# A nanobody interface with a Zoogloea DUF1249 protein

The target, a DUF1249 domain-containing protein from Zoogloea (possibly a single domain of it): MKPGEKVLSLEANQAWAKRIYKKLLVVVPDLWEISEYGKSRVEGYGDLNLGVLVVAEGYRRIALSHYWKHDSGDMIPDPDMEIGVYREWEMAEALTYQDMYQYNDVYSGPDGQADRRYYLHCNAFLEKWLEALAEQGHLLRKEK

The starting nanobody: EVQLVESGGGLVQAGGSLRLSCVASGISIGSYDKAWYRQPPGNERDWVATISILGISYADSVKGRFTVSRDNAKNTLYLQMNSLEPEDTATYYCWDMRHNIWGQGTLVTVSS

Co-folded model of the target and the binder:
Amino acid sequence: MKPGEKVLSLEANQAWAKRIYKKLLVVVPDLWEISEYGKSRVEGYGDLNLGVLVVAEGYRRIALSHYWKHDSGDMIPDPDMEIGVYREWEMAEALTYQDMYQYNDVYSGPDGQADRRYYLHCNAFLEKWLEALAEQGHLLRKEK
Amino acid sequence: EVQLVESGGGLVQAGGSLRLSCVASGISIGSYDKAWYRQPPGNERDWVATISILGISYADSVKGRFTVSRDNAKNTLYLQMNSLEPEDTATYYCWDMRHNIWGQGTLVTVSS
């Protein structure tokens, strides 16, 4: 792939990001109203944490995560994903993936371009994970 | 060290044009999601335009008048502003969304 080439066609990237956004709002319907942090607990499943990392008009970077406590006392991600979210476009994209074994930054390619493998894997994982979270009954709303 | 430096602001009459520049160092301008925001006096920062792998978009208030572009060889992001109105008066900021790094801003004043 030549430097500067898009990972997929613009239309395919946009369509994928719109699907991810729609699925994200199923789990986090109050995404644009939660100020700092949220937690969803569903019996039989790991707690889902939401962190709001960056706020600007029409854009948020958030983290969705599961953590577990290692015998050492360390909190271990399984996983922690950072997600970029665009309000007017109604799009979301995976930015990073982290677990006990790895840290993947989608935009770690040459000259900070998208790494094709990370782009495809992280967005695919995020989409499937959001589906699973919704099926498990996870829901993050602004505190009433 | 990563740095963004805006320039090209100044005083212009309504109907005029300006081109703002944002020179990046320590990061590549062409490979990361970048945006222009502006802060009118006494107000919050408002979104102006975004350029990313997902496309290019503009706030409704500037569509058709403003154009974002970049020159990878000069590591510079541009905002071409045409048909300026007094409501465009603001400090304009370049933003590297991935690193969450803002420039220091460049003031644009549009007189009637």
């Amino acid at each position: 792939m030549k430097p500067g080439e898009k990972v997929l066609s613009l239309e395919a990237n946009q369509a994928w990001a719109k699907r991810i956004y729609k699925k994200l709002l199923v789990v986090v319907p109050d995404l644009w109203e939660i100020s700092e942090y949220g937690k969803s607990r569903v019996e039989g499943y790991g707690d889902l944490n939401l962190g709001v990392l960056v706020v600007a008009e029409g854009y948020r970077r958030i983290a969705l995560s599961h953590y577990w406590k290692h015998d050492s006392g360390d909190m271990i991600p399984d996983p922690d994903m950072e997600i970029g979210v665009y309000r007017e476009w109604e799009m979301a994209e995976a930015l990073t993936y982290q677990d006990m074994y790895q840290y993947n930054d989608v935009y770690s390619g040459p000259d900070g371009q998208a790494d094709r493998r990370y782009y495809l894997h992280c967005n695919a994982f995020l989409e499937k994970w959001l589906e699973a979270l919704a099926e498990q009954g996870h829901l993050l709303r602004k505190e009433k | 060290e990563v740095q963004l430096v805006e320039s090209g602001g100044g005083l212009v009459q309504a109907g005029g044009s300006l081109r703002l520049s944002c020179v990046a160092s320590g990061i590549s301008i062409g490979s990361y999601d970048k945006a222009w925001y502006r802060q009118p006096p006494g107000n919050e920062r408002d979104w102006v335009a975004t350029i990313s792998i997902l496309g290019i978009s503009y706030a409704d208030s500037v569509k058709g008048r403003f154009t974002v572009s970049r020159d990878n060889a000069k590591n510079t992001l541009y905002l071409q502003m045409n048909s300026l109105e007094p409501e465009d008066t603001a400090t304009y900021y370049c933003w590297d969304m991935r690193h969450n790094i803002w420039g220091q801003g460049t003031l644009v004043t549009v007189s009637s």

The site spanned the target's strands around Tyr59 and Tyr86, loops bearing Trp89 and Tyr107, and neighboring helices. Numbering runs sequentially along each chain and follows no antibody scheme. All structures and binding outcomes here were predicted, and none was measured. Each trial mutated the current lead, initially the starting nanobody, and was compared with it.

## Hydrophobic contacts of the CDR loops

Trial 1 changed tyrosine 32 to phenylalanine in CDR1, with methionine 97 to leucine and asparagine 100 to glycine in CDR3, and ranked far worse. The original residues had rested against the target's Tyr107, its Tyr59 and Tyr86, and its Val54, respectively. The variant could not be placed reliably, and no single mutation could be blamed.

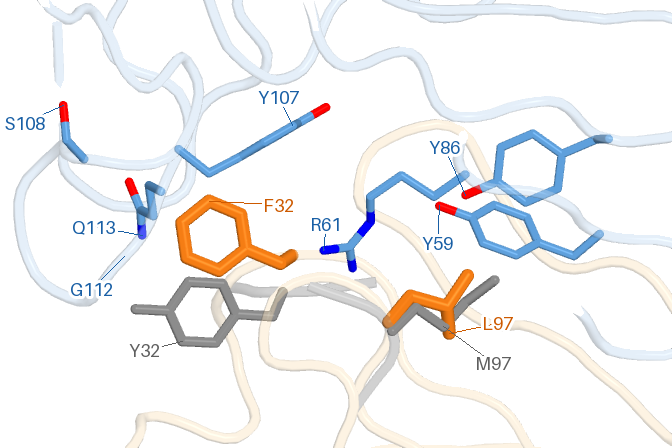
Methionine 97 to leucine and tyrosine 32 to phenylalanine, overlaid on the earlier pose near Tyr59, Tyr86 and Tyr107, with old side chains gray, new ones orange and target residues blue. These views use one predicted model apiece and draw its polar contacts as dashes; the discussion ignores those that don't recur across predictions.

Isoleucine 53 to alanine, in CDR2, was predicted to be harmless in trial 2, though it was not kept. The smaller side chain exchanged contact with the target's Tyr119 for contact with Tyr107, suggesting that bulk was dispensable here.

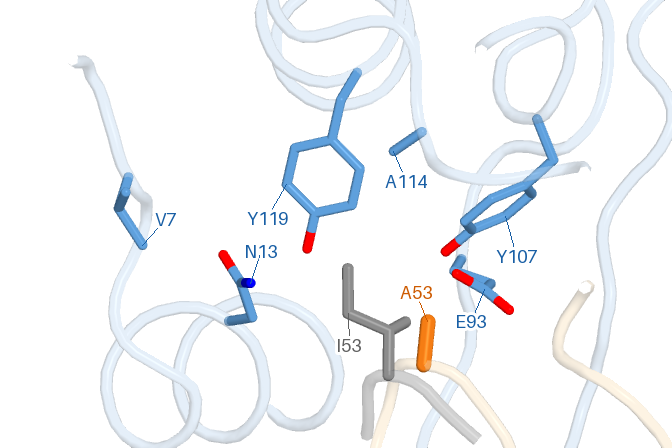
Isoleucine 53 to alanine, with the target's Tyr107 and Tyr119.

Trial 3 combined serine 31 to glutamate in CDR1 with isoleucine 53 to valine and leucine 54 to asparagine in CDR2. It ranked much lower and gave no dependable pose. Ser31 had touched the target's Gly112, while Leu54 had nestled among its Asn13, Ala17, Tyr86, Trp89 and Met91. A polar amide in that largely hydrophobic pocket was a plausible cause, but was never tested alone.

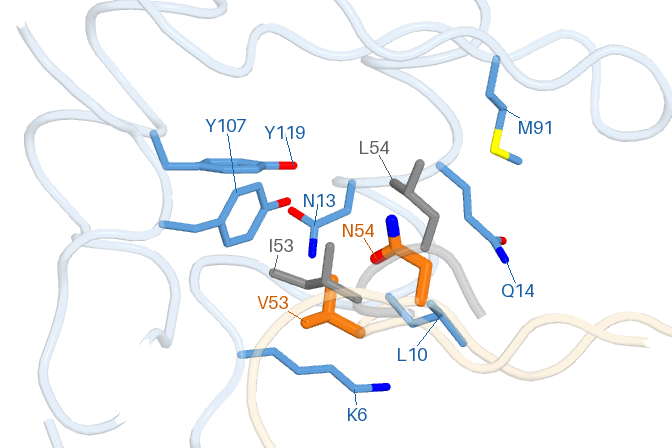
Leucine 54 to asparagine and isoleucine 53 to valine, overlaid on the earlier pose near the target's Asn13, Met91 and Tyr119.

In trial 4, methionine 97 to valine was computed to be highly unfavorable, leaving the binding position uncertain. Methionine had lain against the target's Tyr59 and Tyr86, with its backbone hydrogen-bonded to Arg61. Short, branched valine probably lacked the reach to span both rings.

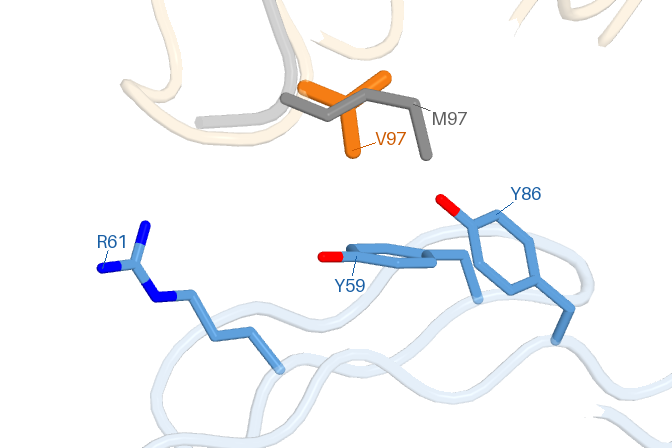
Methionine 97 to valine, with the target's Tyr59, Arg61 and Tyr86.

## The surface from Tyr59 to Tyr107

Trial 5, aspartate 33 to asparagine in CDR1, strengthened the modelled interaction and became the current lead. Aspartate had hydrogen-bonded to the target's Tyr86 but sat near the like charge of Glu93. Neutral asparagine leaned on Tyr107 instead, and the binder's Ser28 gained a hydrogen bond to the backbone of the target's Asp111. Relief of repulsion was the likeliest explanation.

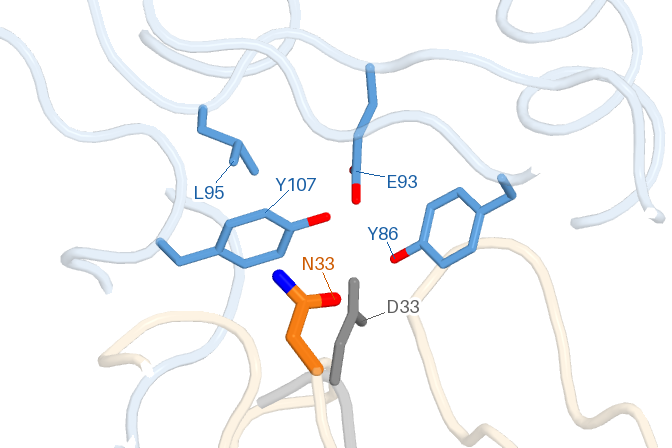
Aspartate 33 to asparagine, with the target's Tyr86, Glu93 and Tyr107.

Tryptophan 95 to methionine, in CDR3, ranked far lower in trial 6. The indole had covered the target's Val54, Ala56 and Tyr59, whereas methionine reached only Ala56. New hydrogen bonds from the binder's Asn33 to the target's Tyr86 and Glu93 apparently could not make up for the broad ring.

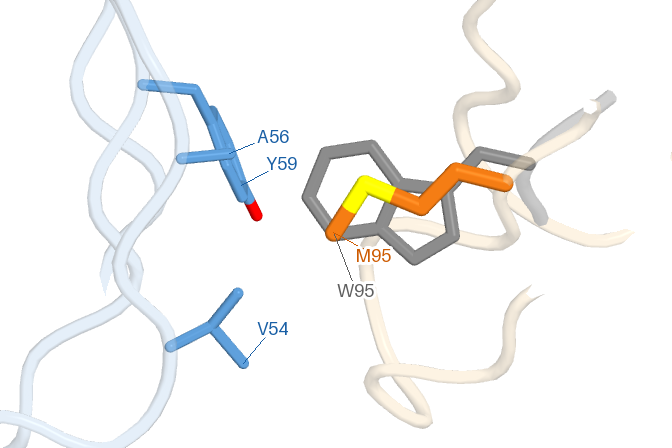
Tryptophan 95 to methionine, with the target's Val54, Ala56 and Tyr59.

Trial 7 changed histidine 99 to glutamine in CDR3, and the ranking hardly moved. Neither residue engaged the target consistently. The hydrogen bond from the binder's Ser28 disappeared without evident cost, and histidine was retained.

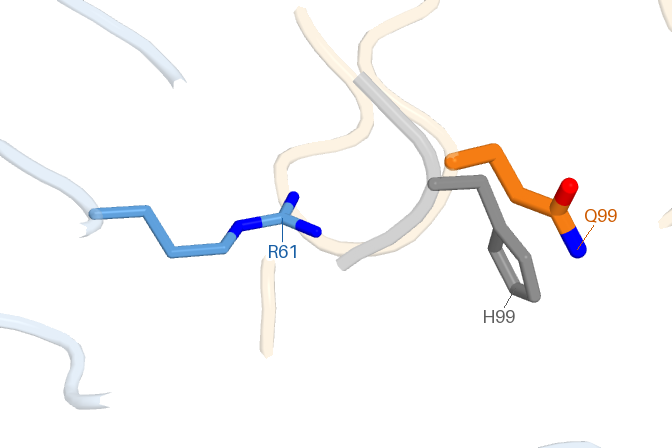
Histidine 99 to glutamine, with the target's Arg61.

Isoleucine 53 to threonine ranked level with the current lead in trial 8 and was set aside. Isoleucine had by then touched the target's Val7, Tyr107 and Tyr119; threonine kept only Tyr107, adding a hydrogen bond to it. The position seemed to accept polar as well as nonpolar side chains.

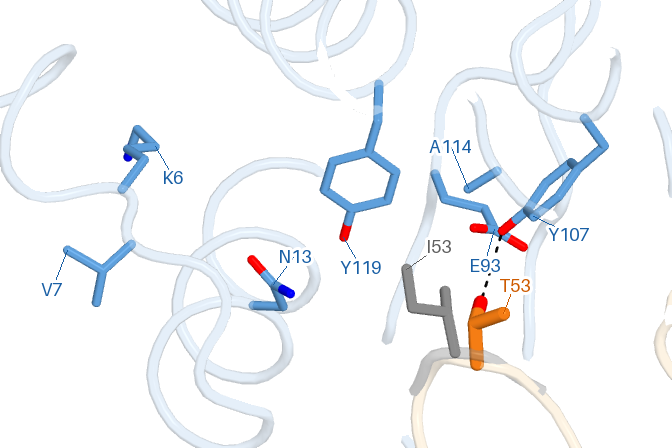
Isoleucine 53 to threonine, with the target's Val7, Tyr107 and Tyr119.

## Around the target's Trp89

Trial 9 introduced asparagine 33 to isoleucine in CDR1, with threonine 50 to isoleucine and glycine 55 to methionine in CDR2, and was computed to be very unfavorable. Asn33 had met the target's Tyr107, Thr50 had pressed on its Trp89, and Gly55 had grazed Leu10 and Trp89. No convincing complex emerged, perhaps through crowding, though the mutations could not be separated.

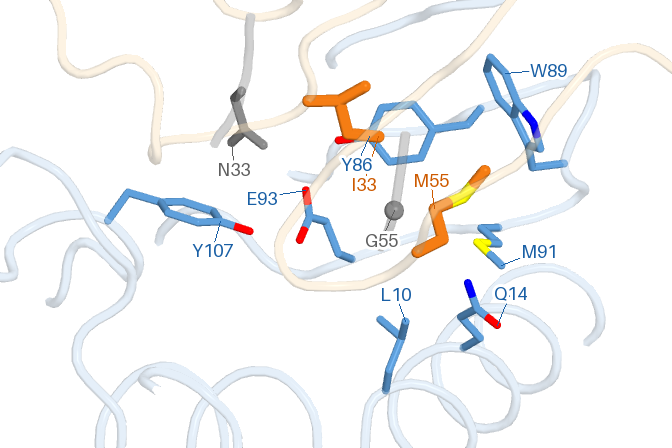
Glycine 55 to methionine and asparagine 33 to isoleucine, with the target's Leu10, Trp89 and Tyr107.

Threonine 50 to lysine, glycine 55 to tryptophan and asparagine 100 to threonine together ranked far worse in trial 10. The first two put a charge and a large ring beside the target's Trp89, and the third altered a contact with its Val54. The pose was unresolved, and any of them might have been responsible.

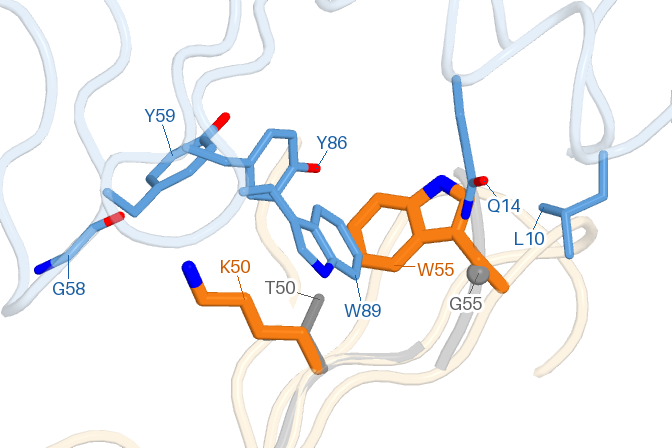
Glycine 55 to tryptophan and threonine 50 to lysine, overlaid on the earlier pose near the target's Leu10, Tyr86 and Trp89.

In trial 11, serine 57 to leucine in CDR2 was predicted to be helpful, and it joined Asn33 in the current lead. Serine had touched only the target's Trp89, while leucine extended across Glu88 as well, and the binder's Ser52 regained contact with Trp89. Fuller nonpolar cover of the indole probably accounted for the gain.

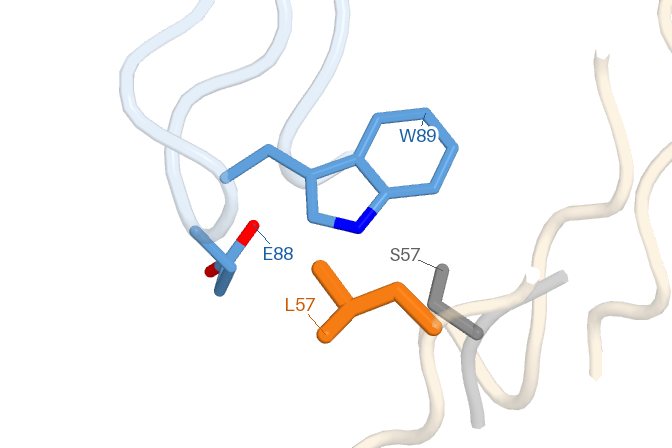
Serine 57 to leucine, with the target's Glu88 and Trp89.

## The Asp105 salt bridge and the edge of CDR2

Arginine 98 to lysine, in CDR3, left the modelled interaction about as strong in trial 12 and was not adopted. Lysine preserved the salt bridge to the target's Asp105 and the backbone hydrogen bond to Arg61, adding a bond to the backbone of Tyr107. Either positive side chain appeared adequate.

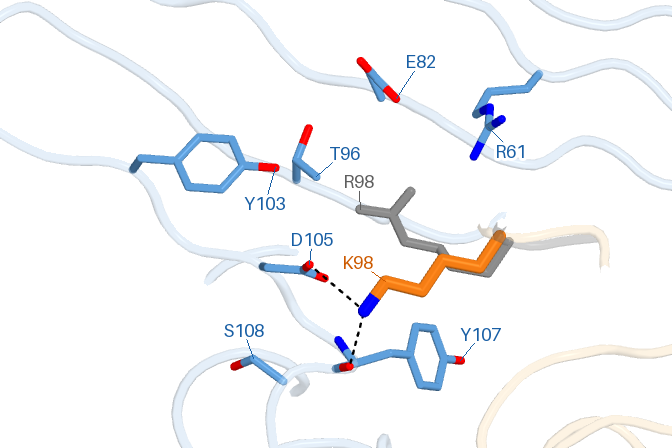
Arginine 98 to lysine, with the target's Arg61, Asp105 and Tyr107.

Trial 13, isoleucine 56 to threonine in CDR2, ranked about the same, so isoleucine stayed. Both residues merely brushed the target's Trp89, which may explain why polarity mattered little.

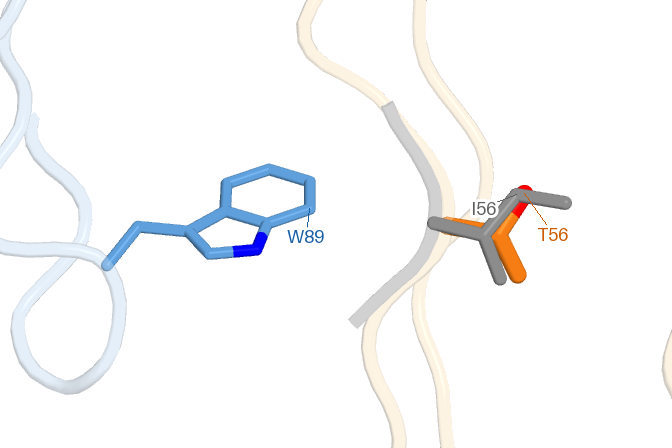
Isoleucine 56 to threonine, with the target's Trp89.

With glycine 55 to asparagine in trial 14, the modelled interaction became much weaker. Glycine had skimmed the target's Leu10, Gln14 and Trp89; asparagine skimmed only Gln14, and the binder's Leu57 lost Glu88, although CDR1 gained backbone hydrogen bonds. These modest shifts did not fully explain the drop. The loop may have needed glycine's small size or backbone freedom, consistent with the earlier methionine and tryptophan variants.

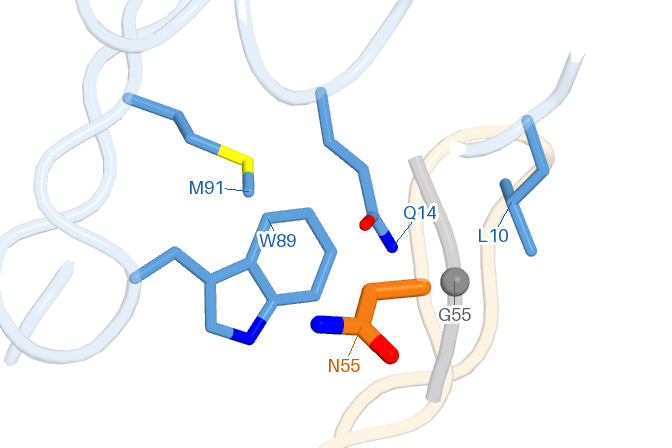
Glycine 55 to asparagine, with the target's Leu10, Gln14 and Trp89.

## CDR3 and CDR1 along the strands and the Tyr107 loop

Trial 15 applied methionine 97 to valine to the current lead, and it ranked lower, though less severely than in trial 4. Valine touched the target's Tyr59 and made a backbone hydrogen bond to Arg61, but lost Tyr86, supporting the inference that length mattered.

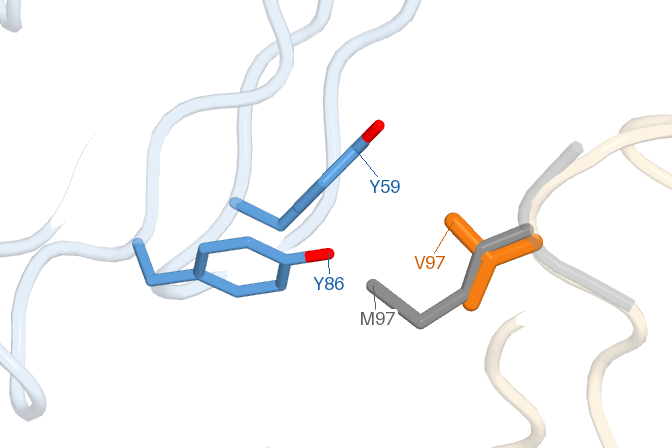
Methionine 97 to valine, with the target's Tyr59 and Tyr86.

Serine 31 to asparagine was computed to be neutral in trial 16 and was not carried forward. Both small polar residues lay against the target's Gly112. The binder's Asn33 traded its hydrogen bond to the target's Tyr86 for contact with Tyr107, seemingly an even exchange.

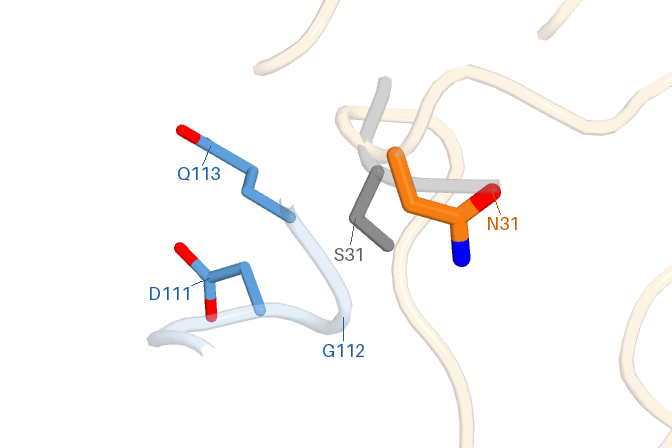
Serine 31 to asparagine, with the target's Asp111, Gly112 and Gln113.

Trial 17 made the mutations tyrosine 32 to arginine, glycine 55 to leucine and arginine 98 to serine, and was predicted to be severely harmful. It removed an aromatic partner of the target's Tyr107, added bulk near Trp89 and took away the charge paired with Asp105. No trustworthy pose remained to distinguish these effects.

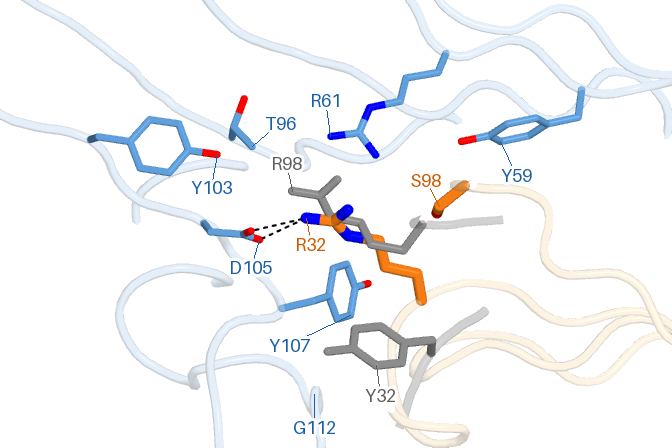
Tyrosine 32 to arginine and arginine 98 to serine, with the target's Arg61, Asp105 and Tyr107.

Serine 31 to glutamine, arginine 98 to lysine and histidine 99 to tyrosine ranked higher in trial 18, and all were kept. Gln31 reached the target's Gln113 in place of Gly112. Lys98 held its links to the target's Asp105 and Arg61, and both touched Tyr107 and bonded to its backbone. Tyr99, like histidine, made no lasting contact. Lysine alone had been neutral and the other mutations were never isolated, so the gain could be credited only to the combination.

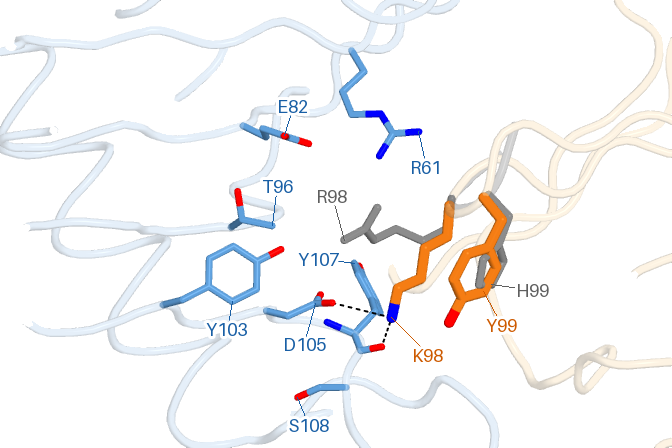
Arginine 98 to lysine and histidine 99 to tyrosine, with the target's Arg61, Asp105 and Tyr107.

## The complex as a whole

The best design carried Gln31, Asn33, Leu57, Lys98 and Tyr99. It ranked far above the starting nanobody, and its interface was predicted with confidence.

Its sequence: EVQLVESGGGLVQAGGSLRLSCVASGISIGQYNKAWYRQPPGNERDWVATISILGILYADSVKGRFTVSRDNAKNTLYLQMNSLEPEDTATYYCWDMKYNIWGQGTLVTVSS

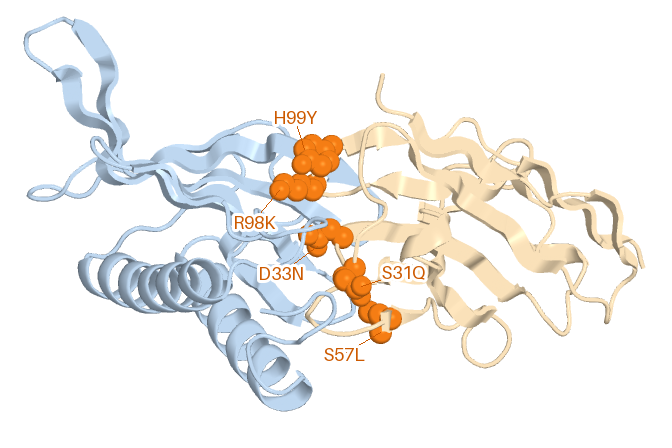
The final complex, with the target pale blue, the binder pale orange and side chains that differ from the start as orange spheres.

The predictions favored broad hydrophobic cover of the target's strands: the binder's Trp95 over Val54, Ala56 and Tyr59, and a long, flexible Met97 reaching Tyr59 and Tyr86. Around the target's Trp89, they favored leucine at binder position 57 and glycine at 55. The binder's Leu54 filled the adjacent pocket, its Tyr32 met the target's Tyr107, and its framework Tyr37 and Trp47 held the target's Glu57, although none was varied alone.

The target's acidic residues were best matched by neutral asparagine at binder position 33, near Glu93, and lysine or arginine at 98, opposite Asp105. Binder positions 31, 53, 56 and 99 tolerated the substitutions tried singly. The models argued against a negative charge at 33, smaller side chains at 95 or 97, and any replacement tried for Gly55.